# Nanobody design against a YdhG-like domain-containing protein

The target is a YdhG-like domain-containing protein from unclassified Methanomassiliicoccales.

Target sequence: MDGKKVRMAKGPESVEEYLAALPVTVQEIVGELRAVIRSAAPDSKEIFRYRIPIFVHHGHLVGYAAYQDHYSLHLMSPELMRRFEDDLSAYGRTTATIHFSYDDPLPKDLIYRLVKARMAENEARE

Starting nanobody (numbered sequentially along the chain): QVQLVESGGGSAQPGGSLRLSCAVSGSGFDIYRAGWFRQAPGKQRELVARIDVLESTANYADSVKGRFTISRDNGWNTVYLQSNSLKPEDSAVYYCNVQVEYEGTYDYYVYWGQGTQVTVSS

Predicted starting complex, target first:
């Protein structure tokens, strides 16, 4: 059954294009986030989906995005967000996304643990 | 190709509950957004509830807020609508809807289920 196409505005079409369009200081900050994700998931693949970088490990794992006044880690797991509620209390967040201030240090250990937990969730579903 | 199979419709008394399900199957696509719409006779189809993949933010029509809950499993194999405190004005055909993205494109494709009837007695 073919679906009806919905036209979208143009923008970056790859992880490299997306990152290159960011201010240099933002590129450095999200680069640190990217490195932590890669350290936790060294065999994962990074693709461009939903107009942002997405890591894949037995399905979509996490994504990240930079905005004017914050950057985000998309866990895409409300269950995991609840499980880590105490660790996440200091951060702005949605049901499945954590917001980071550009002015604050990146919580690398927490991010590493979150990504490892997401890997376990994906592996258990398969 | 995307396949949608709806279930859970039927009759209810006022104040009752129904749980609608939409089974999503197929390969080669990623879901961006899923939702439920409804259409009563003589009225336009209206959004009931919608949920996105990235933020998992749920949006509801004002007429159902606090009574209906959209959800899904982690793999997006099934999308649910828990419909509580049902009213006669909730009577309609309910349609599951998904928006998907195919690899190598920046366009979304919209798919609809065939609909399931919900009837709340007056």
């Amino acid at each position: 059954m073919d679906g009806k196409k919905v036209r979208m505005a143009k923008g970056p079409e790859s992880v490299e294009e997306y990152l290159a369009a960011l201010p240099v200081t933002v590129q450095e900050i999200v680069g640190e986030l990217r490195a932590v994700i890669r350290s936790a998931a060294p065999d994962s693949k990074e693709i461009f989906r939903y107009r942002i970088p997405i890591f894949v490990h037995h399905g979509h794992l996490v994504g990240y995005a930079a905005y004017q006044d914050h950057y985000s880690l998309h866990l895409m797991s409300p269950e995991l967000m609840r499980r880590f509620e105490d660790d996440l209390s200091a951060y702005g967040r949605t049901t499945a996304t954590i917001h980071f201030s550009y002015d604050d240090p990146l919580p690398k250990d927490l991010i590493y643990r979150l990504v490892k937990a997401r890997m376990a969730e994906n592996e258990a579903r398969e | 190709q995307v396949q949608l199979v709806e279930s859970g419709g039927g009759s209810a008394q006022p104040g009752g509950s129904l749980r609608l399900s939409c089974a999503v199957s197929g390969s080669g696509f990623d879901i961006y957004r899923a939702g439920w719409f409804r259409q009563a006779p003589g009225k336009q189809r209206e959004l009931v509830a919608r949920i996105d993949v990235l933020e998992s933010t749920a949006n509801y029509a004002d007429s159902v807020k606090g009574r209906f809950t959209i959800s899904r499993d982690n793999g997006w194999n099934t999308v649910y609508l828990q419909s509580n405190s049902l009213k006669p004005e909730d009577s309609a055909v309910y349609y599951c809807n998904v928006q998907v993205e195919y690899e190598g494109t920046y366009d979304y494709y919209v798919y609809w289920g065939q609909g399931t009837q919900v009837t709340v007695s007056s």

All structures and binding outcomes here are computed predictions, not measurements.

## D30Y + Y32M + Y108V

This mutant ranks lower than the starting nanobody, which remains the parent sequence. In CDR1, Tyr30 trades the aspartate's salt bridge to target Arg49 for a hydrogen bond and packing, while Met32 keeps the contact with target Tyr50. In CDR3, Val108 still touches target Met8 but loses the tyrosine's packing and backbone pairing with Val6. That loss may matter, though no swap is tested alone.

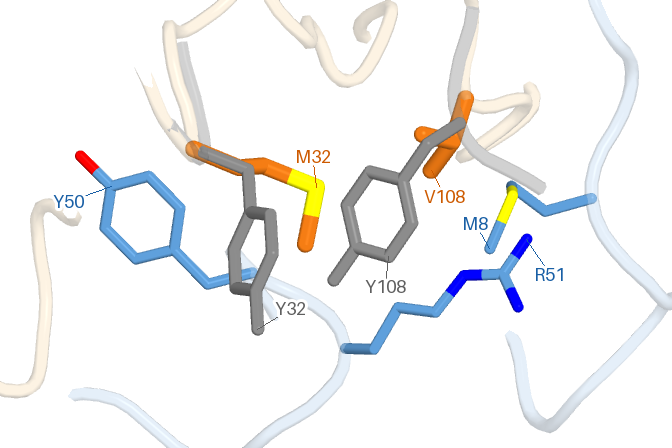
Y108V and Y32M near target Met8, Tyr50 and Arg51, with the old binder laid onto the new pose (old side chains gray, new ones orange, target residues blue). These views use one predicted model apiece and draw its polar contacts as dashes; the description keeps to bonds found in a majority of the models.

## E55D + Y108R

The pair ranks higher and becomes the parent sequence. In CDR2, the shorter Asp55 keeps the glutamate's contacts with target Thr94 and Ala96 and adds a hydrogen bond to Thr97. Arg108 preserves the contacts with target Val6 and Met8 and also hydrogen-bonds to the backbone of Tyr50. Arginine suits both jobs, having a long stem for packing and a polar tip. Either swap could account for the gain.

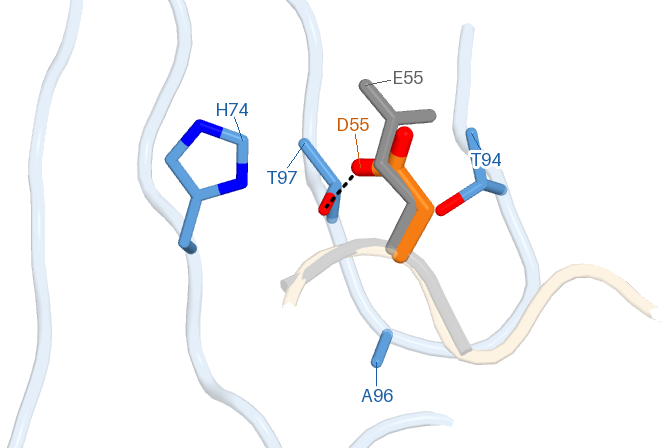
E55D beside target His74, Thr94, Ala96 and Thr97.

## Y111D

With Y111D, the design ranks far lower than the parent sequence. Tyr111 in CDR3 lies against Asp2 and Gly3 at the target's N-terminus, whereas the mutant has no reliable bound structure. Aspartate removes the ring and would bring a negative charge close to target Asp2, and either effect could be responsible.

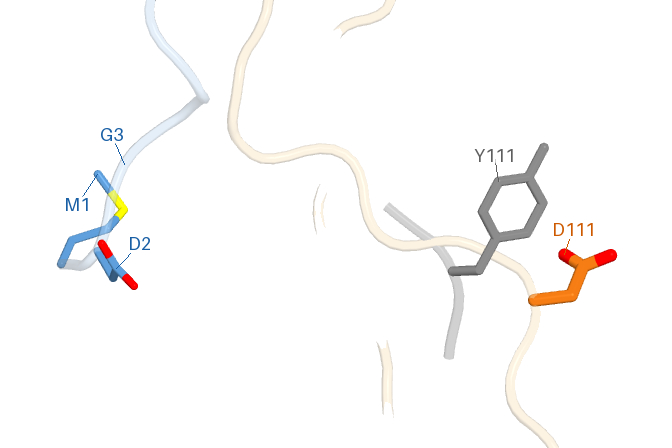
Y111D by target Met1, Asp2 and Gly3.

## I31V + L54F

These swaps rank far lower. In CDR1, Ile31 makes a backbone hydrogen bond to target Tyr50, which Val31 only grazes. In CDR2, Phe54 keeps the leucine's packing against target Tyr50, Ile52, His74 and Met76 and also reaches the target's Ile54, but binder Asp55 loses its bond to Thr97. The larger ring may disturb nearby hydrogen bonds, although its effect cannot be separated from that of I31V.

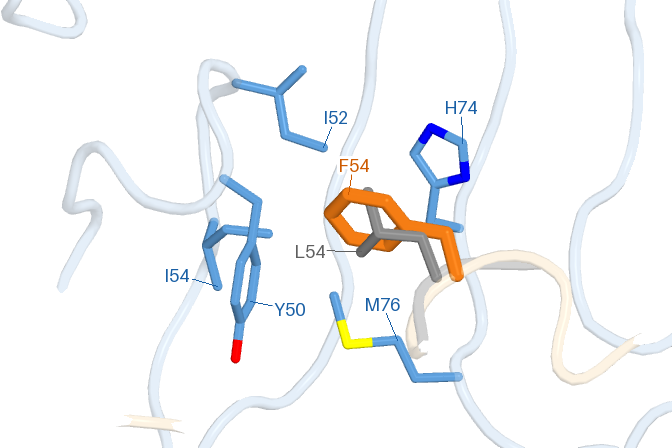
L54F among target Tyr50, Ile52, Ile54, His74 and Met76.

## L54T

On its own, L54T ranks far lower, and the prediction settles on no dependable binding position. Binder Leu54 fills a largely hydrophobic patch formed by target Tyr50, Ile52, His74 and Met76, with its backbone bonded to Thr97. Threonine is shorter and more polar, so it probably leaves that patch poorly covered.

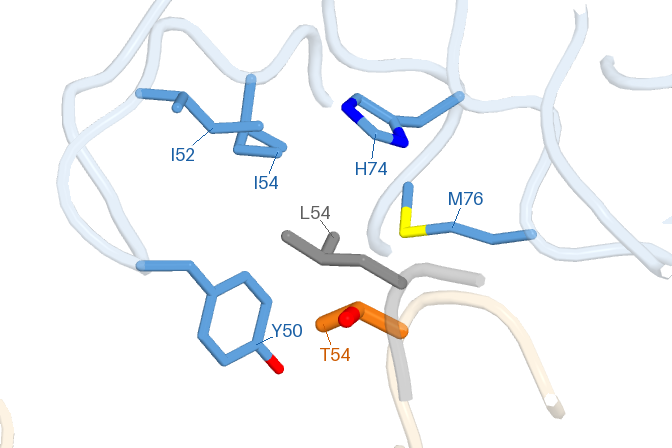
L54T laid onto the earlier design's pose, with target Tyr50, Ile52, Ile54, His74 and Met76.

## S56E

The S56E mutant ranks higher and is carried forward. Ser56 in CDR2 touches only target Thr95, while Glu56 extends across Pro78 and Ala96 as well. No salt bridge appears, so the benefit probably comes from the added reach. It comes even though binder Leu54 loses contact with target Met76.

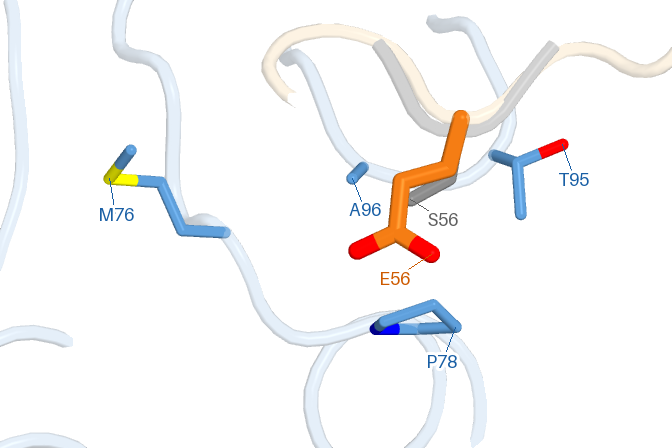
S56E near target Met76, Pro78, Thr95 and Ala96.

## E56L + T57V

Together, these CDR2 swaps rank lower than the parent sequence. Leu56 covers target Pro78, Thr95 and Ala96 just as glutamate does. Val57 rests against target Thr94, where the threonine only brushes Thr94 and Thr95. The contacts do not explain the drop, though both swaps remove polar groups that may suit this threonine-rich target loop.

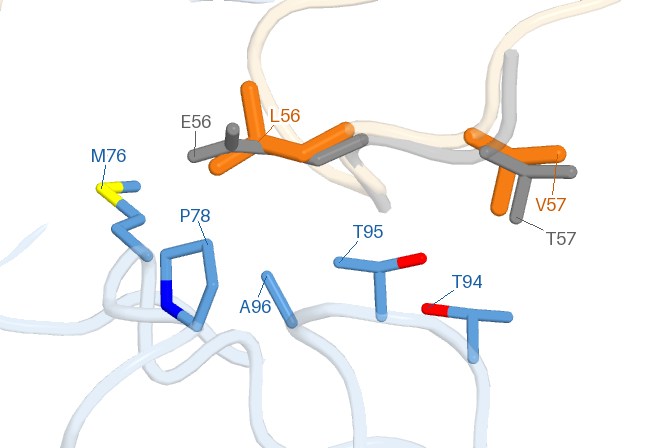
E56L and T57V beside target Met76, Pro78, Thr94, Thr95 and Ala96.

## R108G

Glycine at binder position 108 ranks far lower and leaves the complex without a trustworthy model. Arg108 packs against target Val6 and Met8 while pairing its backbone with Val6. Glycine could in principle keep that pairing, but it has no side chain to pack and probably makes CDR3 more flexible.

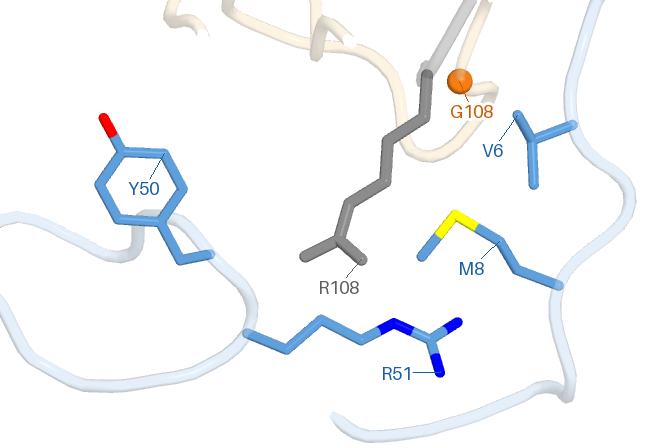
R108G laid onto the earlier design's pose, near target Val6, Met8, Tyr50 and Arg51.

## E103Q + R108D + V110D

This CDR3 mutant ranks far lower, and the nanobody shifts on the target. Asp108 forms a salt bridge with target Arg51, giving up Val6 and Met8. Asp110 takes over those partners in place of the valine's backbone pairing with target Lys4. Gln103 loses the glutamate's faint contact with target Arg49.

Binder Ile31 and Val53 also lose their contacts with target Tyr50, while CDR2 picks up Tyr67. The new salt bridge does not appear to make up for the displaced interface.

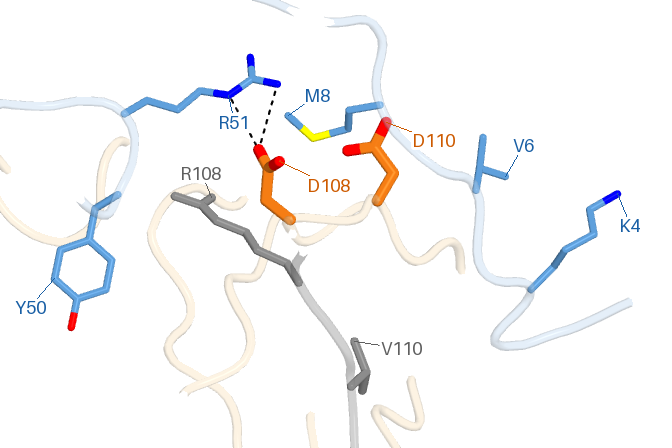
R108D and V110D with target Lys4, Val6, Met8, Tyr50 and Arg51.

## E101I + E103F + Y111F

The combination ranks far lower than the parent sequence. Glu101 in CDR3 hydrogen-bonds with target Arg49 and the backbone of Tyr50, whereas Ile101 only skims Arg51. Phe103 gains packing against target Arg49, and Phe111 keeps the tyrosine's contacts with Asp2 and Gly3. Losing the polar Glu101 is a plausible cause, but binder Tyr32 also leaves target Tyr50, and Leu54 leaves His74.

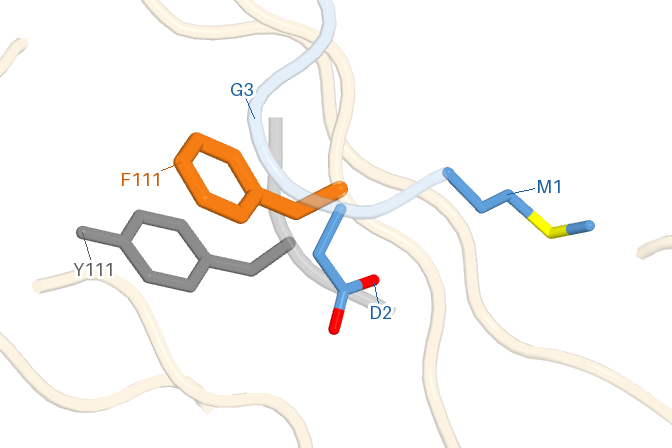
Y111F beside target Met1, Asp2 and Gly3.

## D30Y + T105S + V110A

This mutant ranks higher, so all three swaps enter the parent sequence. Binder Tyr30 packs against target Arg49, Tyr50 and His60 as the aspartate does, but without the salt bridge. In CDR3, Ser105 bonds through its backbone to target Arg49, where the threonine has no stable contact, although Glu101 and Tyr102 lose their own backbone bonds to it. Ala110 keeps the pairing with target Lys4, which needs no particular side chain.

Binder Thr57 also gains a bond to the backbone of target Thr95. No single swap can take the credit, and D30Y also belongs to an earlier, lower-ranking mutant.

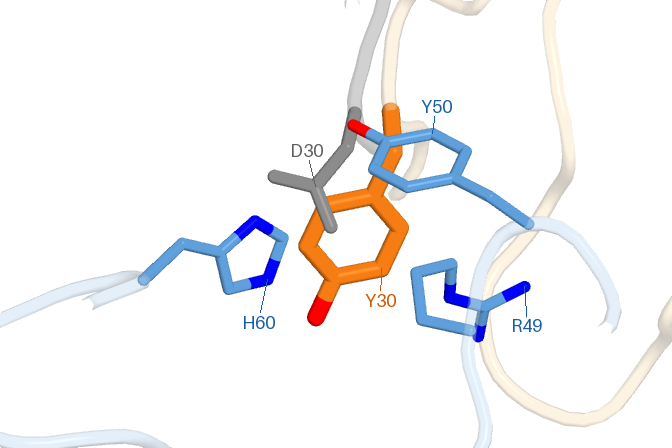
D30Y with target Arg49, Tyr50 and His60.

## Y109D + Y111F

The design ranks far lower with these CDR3 swaps. Tyr109 lies along target Gly3, Lys4 and Lys5, while Asp109 makes salt bridges with Lys5 and Arg7. Phe111 moves from target Asp2 and Gly3 to Lys5, and binder Arg108 now pairs with the backbone of Met8. This suggests that CDR3 slides along the target's N-terminal segment, gaining charge pairs at the expense of its earlier alignment.

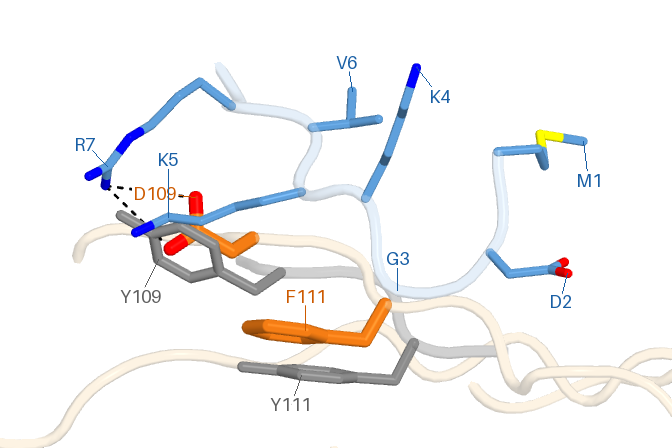
Y109D and Y111F along the target segment from Met1 to Arg7.

## Y30T + Y106W + Y109M

Here the mutant ranks far lower. Binder Thr30 keeps target Tyr50 but loses the tyrosine's reach to Arg49 and His60. In CDR3, Trp106 still packs against target Glu13 and Phe48 but lacks the backbone bond to Arg51, and Met109 preserves the contacts with Gly3 through Lys5. Binder Leu54 and Thr57 also lose bonds to target Thr97 and Thr95, respectively, so the cost may be spread across the interface.

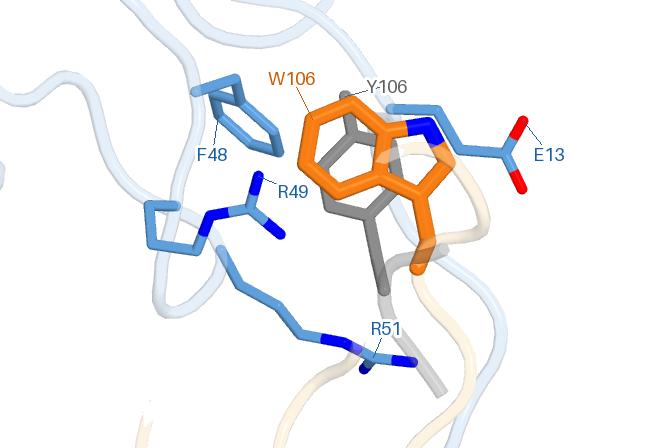
Y106W near target Glu13, Phe48, Arg49 and Arg51.

## V53F + R108V

This pair ranks far lower, with no convincing placement on the target. Val53 in CDR2 sits against target Tyr50, where phenylalanine may be too bulky. Valine at 108 is probably too short to replace the arginine's packing on target Val6 and Met8, and its side chain cannot bond to the Tyr50 backbone. Both mutants with Val108 rank lower, though neither isolates it.

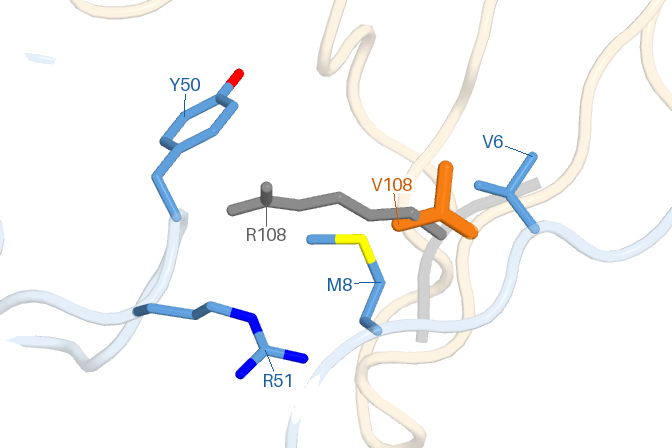
R108V with target Val6, Met8, Tyr50 and Arg51.

## L54W + D55I + Y111F

These swaps rank far lower and yield no reliable complex. Tryptophan may overfill the space that binder Leu54 occupies among target Tyr50, Ile52 and His74. Ile55 puts a branched, nonpolar side chain where Asp55 bonds through its backbone to target Thr94, Thr95 and Ala96. Phe111 removes the hydroxyl from the ring beside target Asp2 and Gly3. Any of them could contribute.

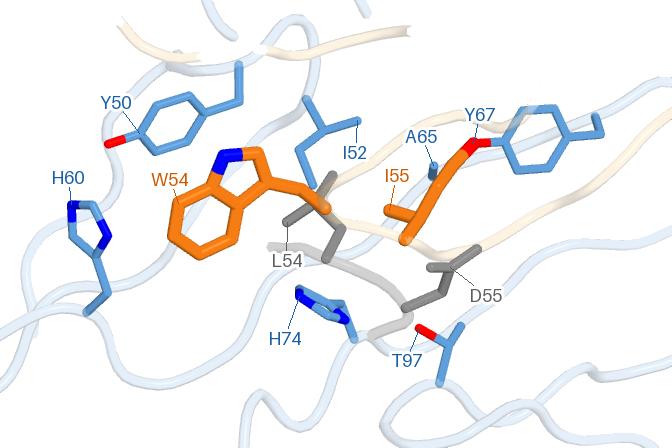
L54W and D55I with target Tyr50, Ile52, His60, Ala65, Tyr67, His74 and Thr97.

## E56S + T57E + E103Q

Against the parent sequence, this mutant ranks far lower. Returning to Ser56 gives up target Pro78 and Ala96, reversing the earlier gain from S56E. Glu57 keeps the threonine's bonds to target Thr95 and adds packing on Thr94, while Gln103 loses a marginal contact with Arg49. Binder Ile31, Leu54 and Asp55 each lose a backbone bond to the target, which a new salt bridge from Glu101 to target Arg51 apparently fails to offset.

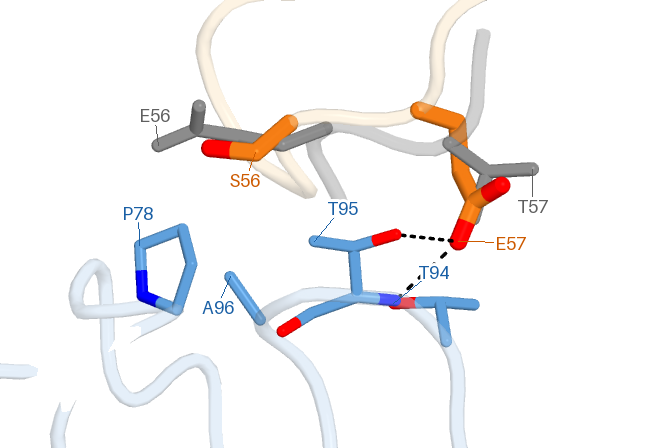
E56S and T57E near target Pro78, Thr94, Thr95 and Ala96.

## Final design

The best design carries D30Y + E55D + S56E + T105S + Y108R + V110A. It ranks far higher than the starting nanobody, and its interface is predicted with confidence.

Final sequence: QVQLVESGGGSAQPGGSLRLSCAVSGSGFYIYRAGWFRQAPGKQRELVARIDVLDETANYADSVKGRFTISRDNGWNTVYLQSNSLKPEDSAVYYCNVQVEYEGSYDRYAYWGQGTQVTVSS

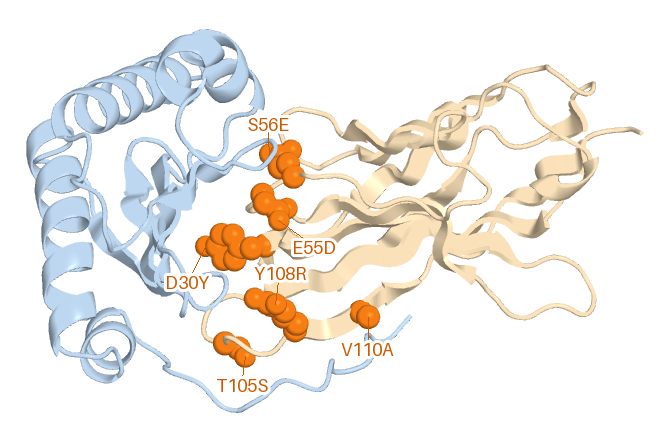
The whole final complex, with the target pale blue, the binder pale orange and side chains that differ from the start as orange spheres.

## What the predictions favor

Target Tyr50 is the hub of the modelled interface, contacted by binder positions 30 to 32, 53, 54, 101 and 108. Beside it, the predictions favor a medium-sized hydrophobic leucine at binder position 54. Threonine there ranks far lower, as do combinations containing larger rings. Along target Thr94 to Ala96, they favor polar binder residues: a short Asp55 that pairs through its backbone, a longer Glu56 that reaches Pro78, and a hydrogen-bonding Thr57.

In CDR3, the favored arrangement pairs the backbones of binder positions 108 and 110 with target Val6 and Lys4. Position 108 appears to need a long side chain, with arginine in the best design, while 110 tolerates alanine. Tyrosines at 106, 109 and 111 supply packing, and Glu101 engages target Arg49 and Tyr50, though of these only position 111 is tested alone.

The predictions argue against shrinking position 108, placing aspartate at 111, or making CDR2 more hydrophobic. They also discourage adding aspartates along positions 108 to 110: despite the target's nearby lysines and arginines, those mutants gain salt bridges, slip out of alignment and rank far lower.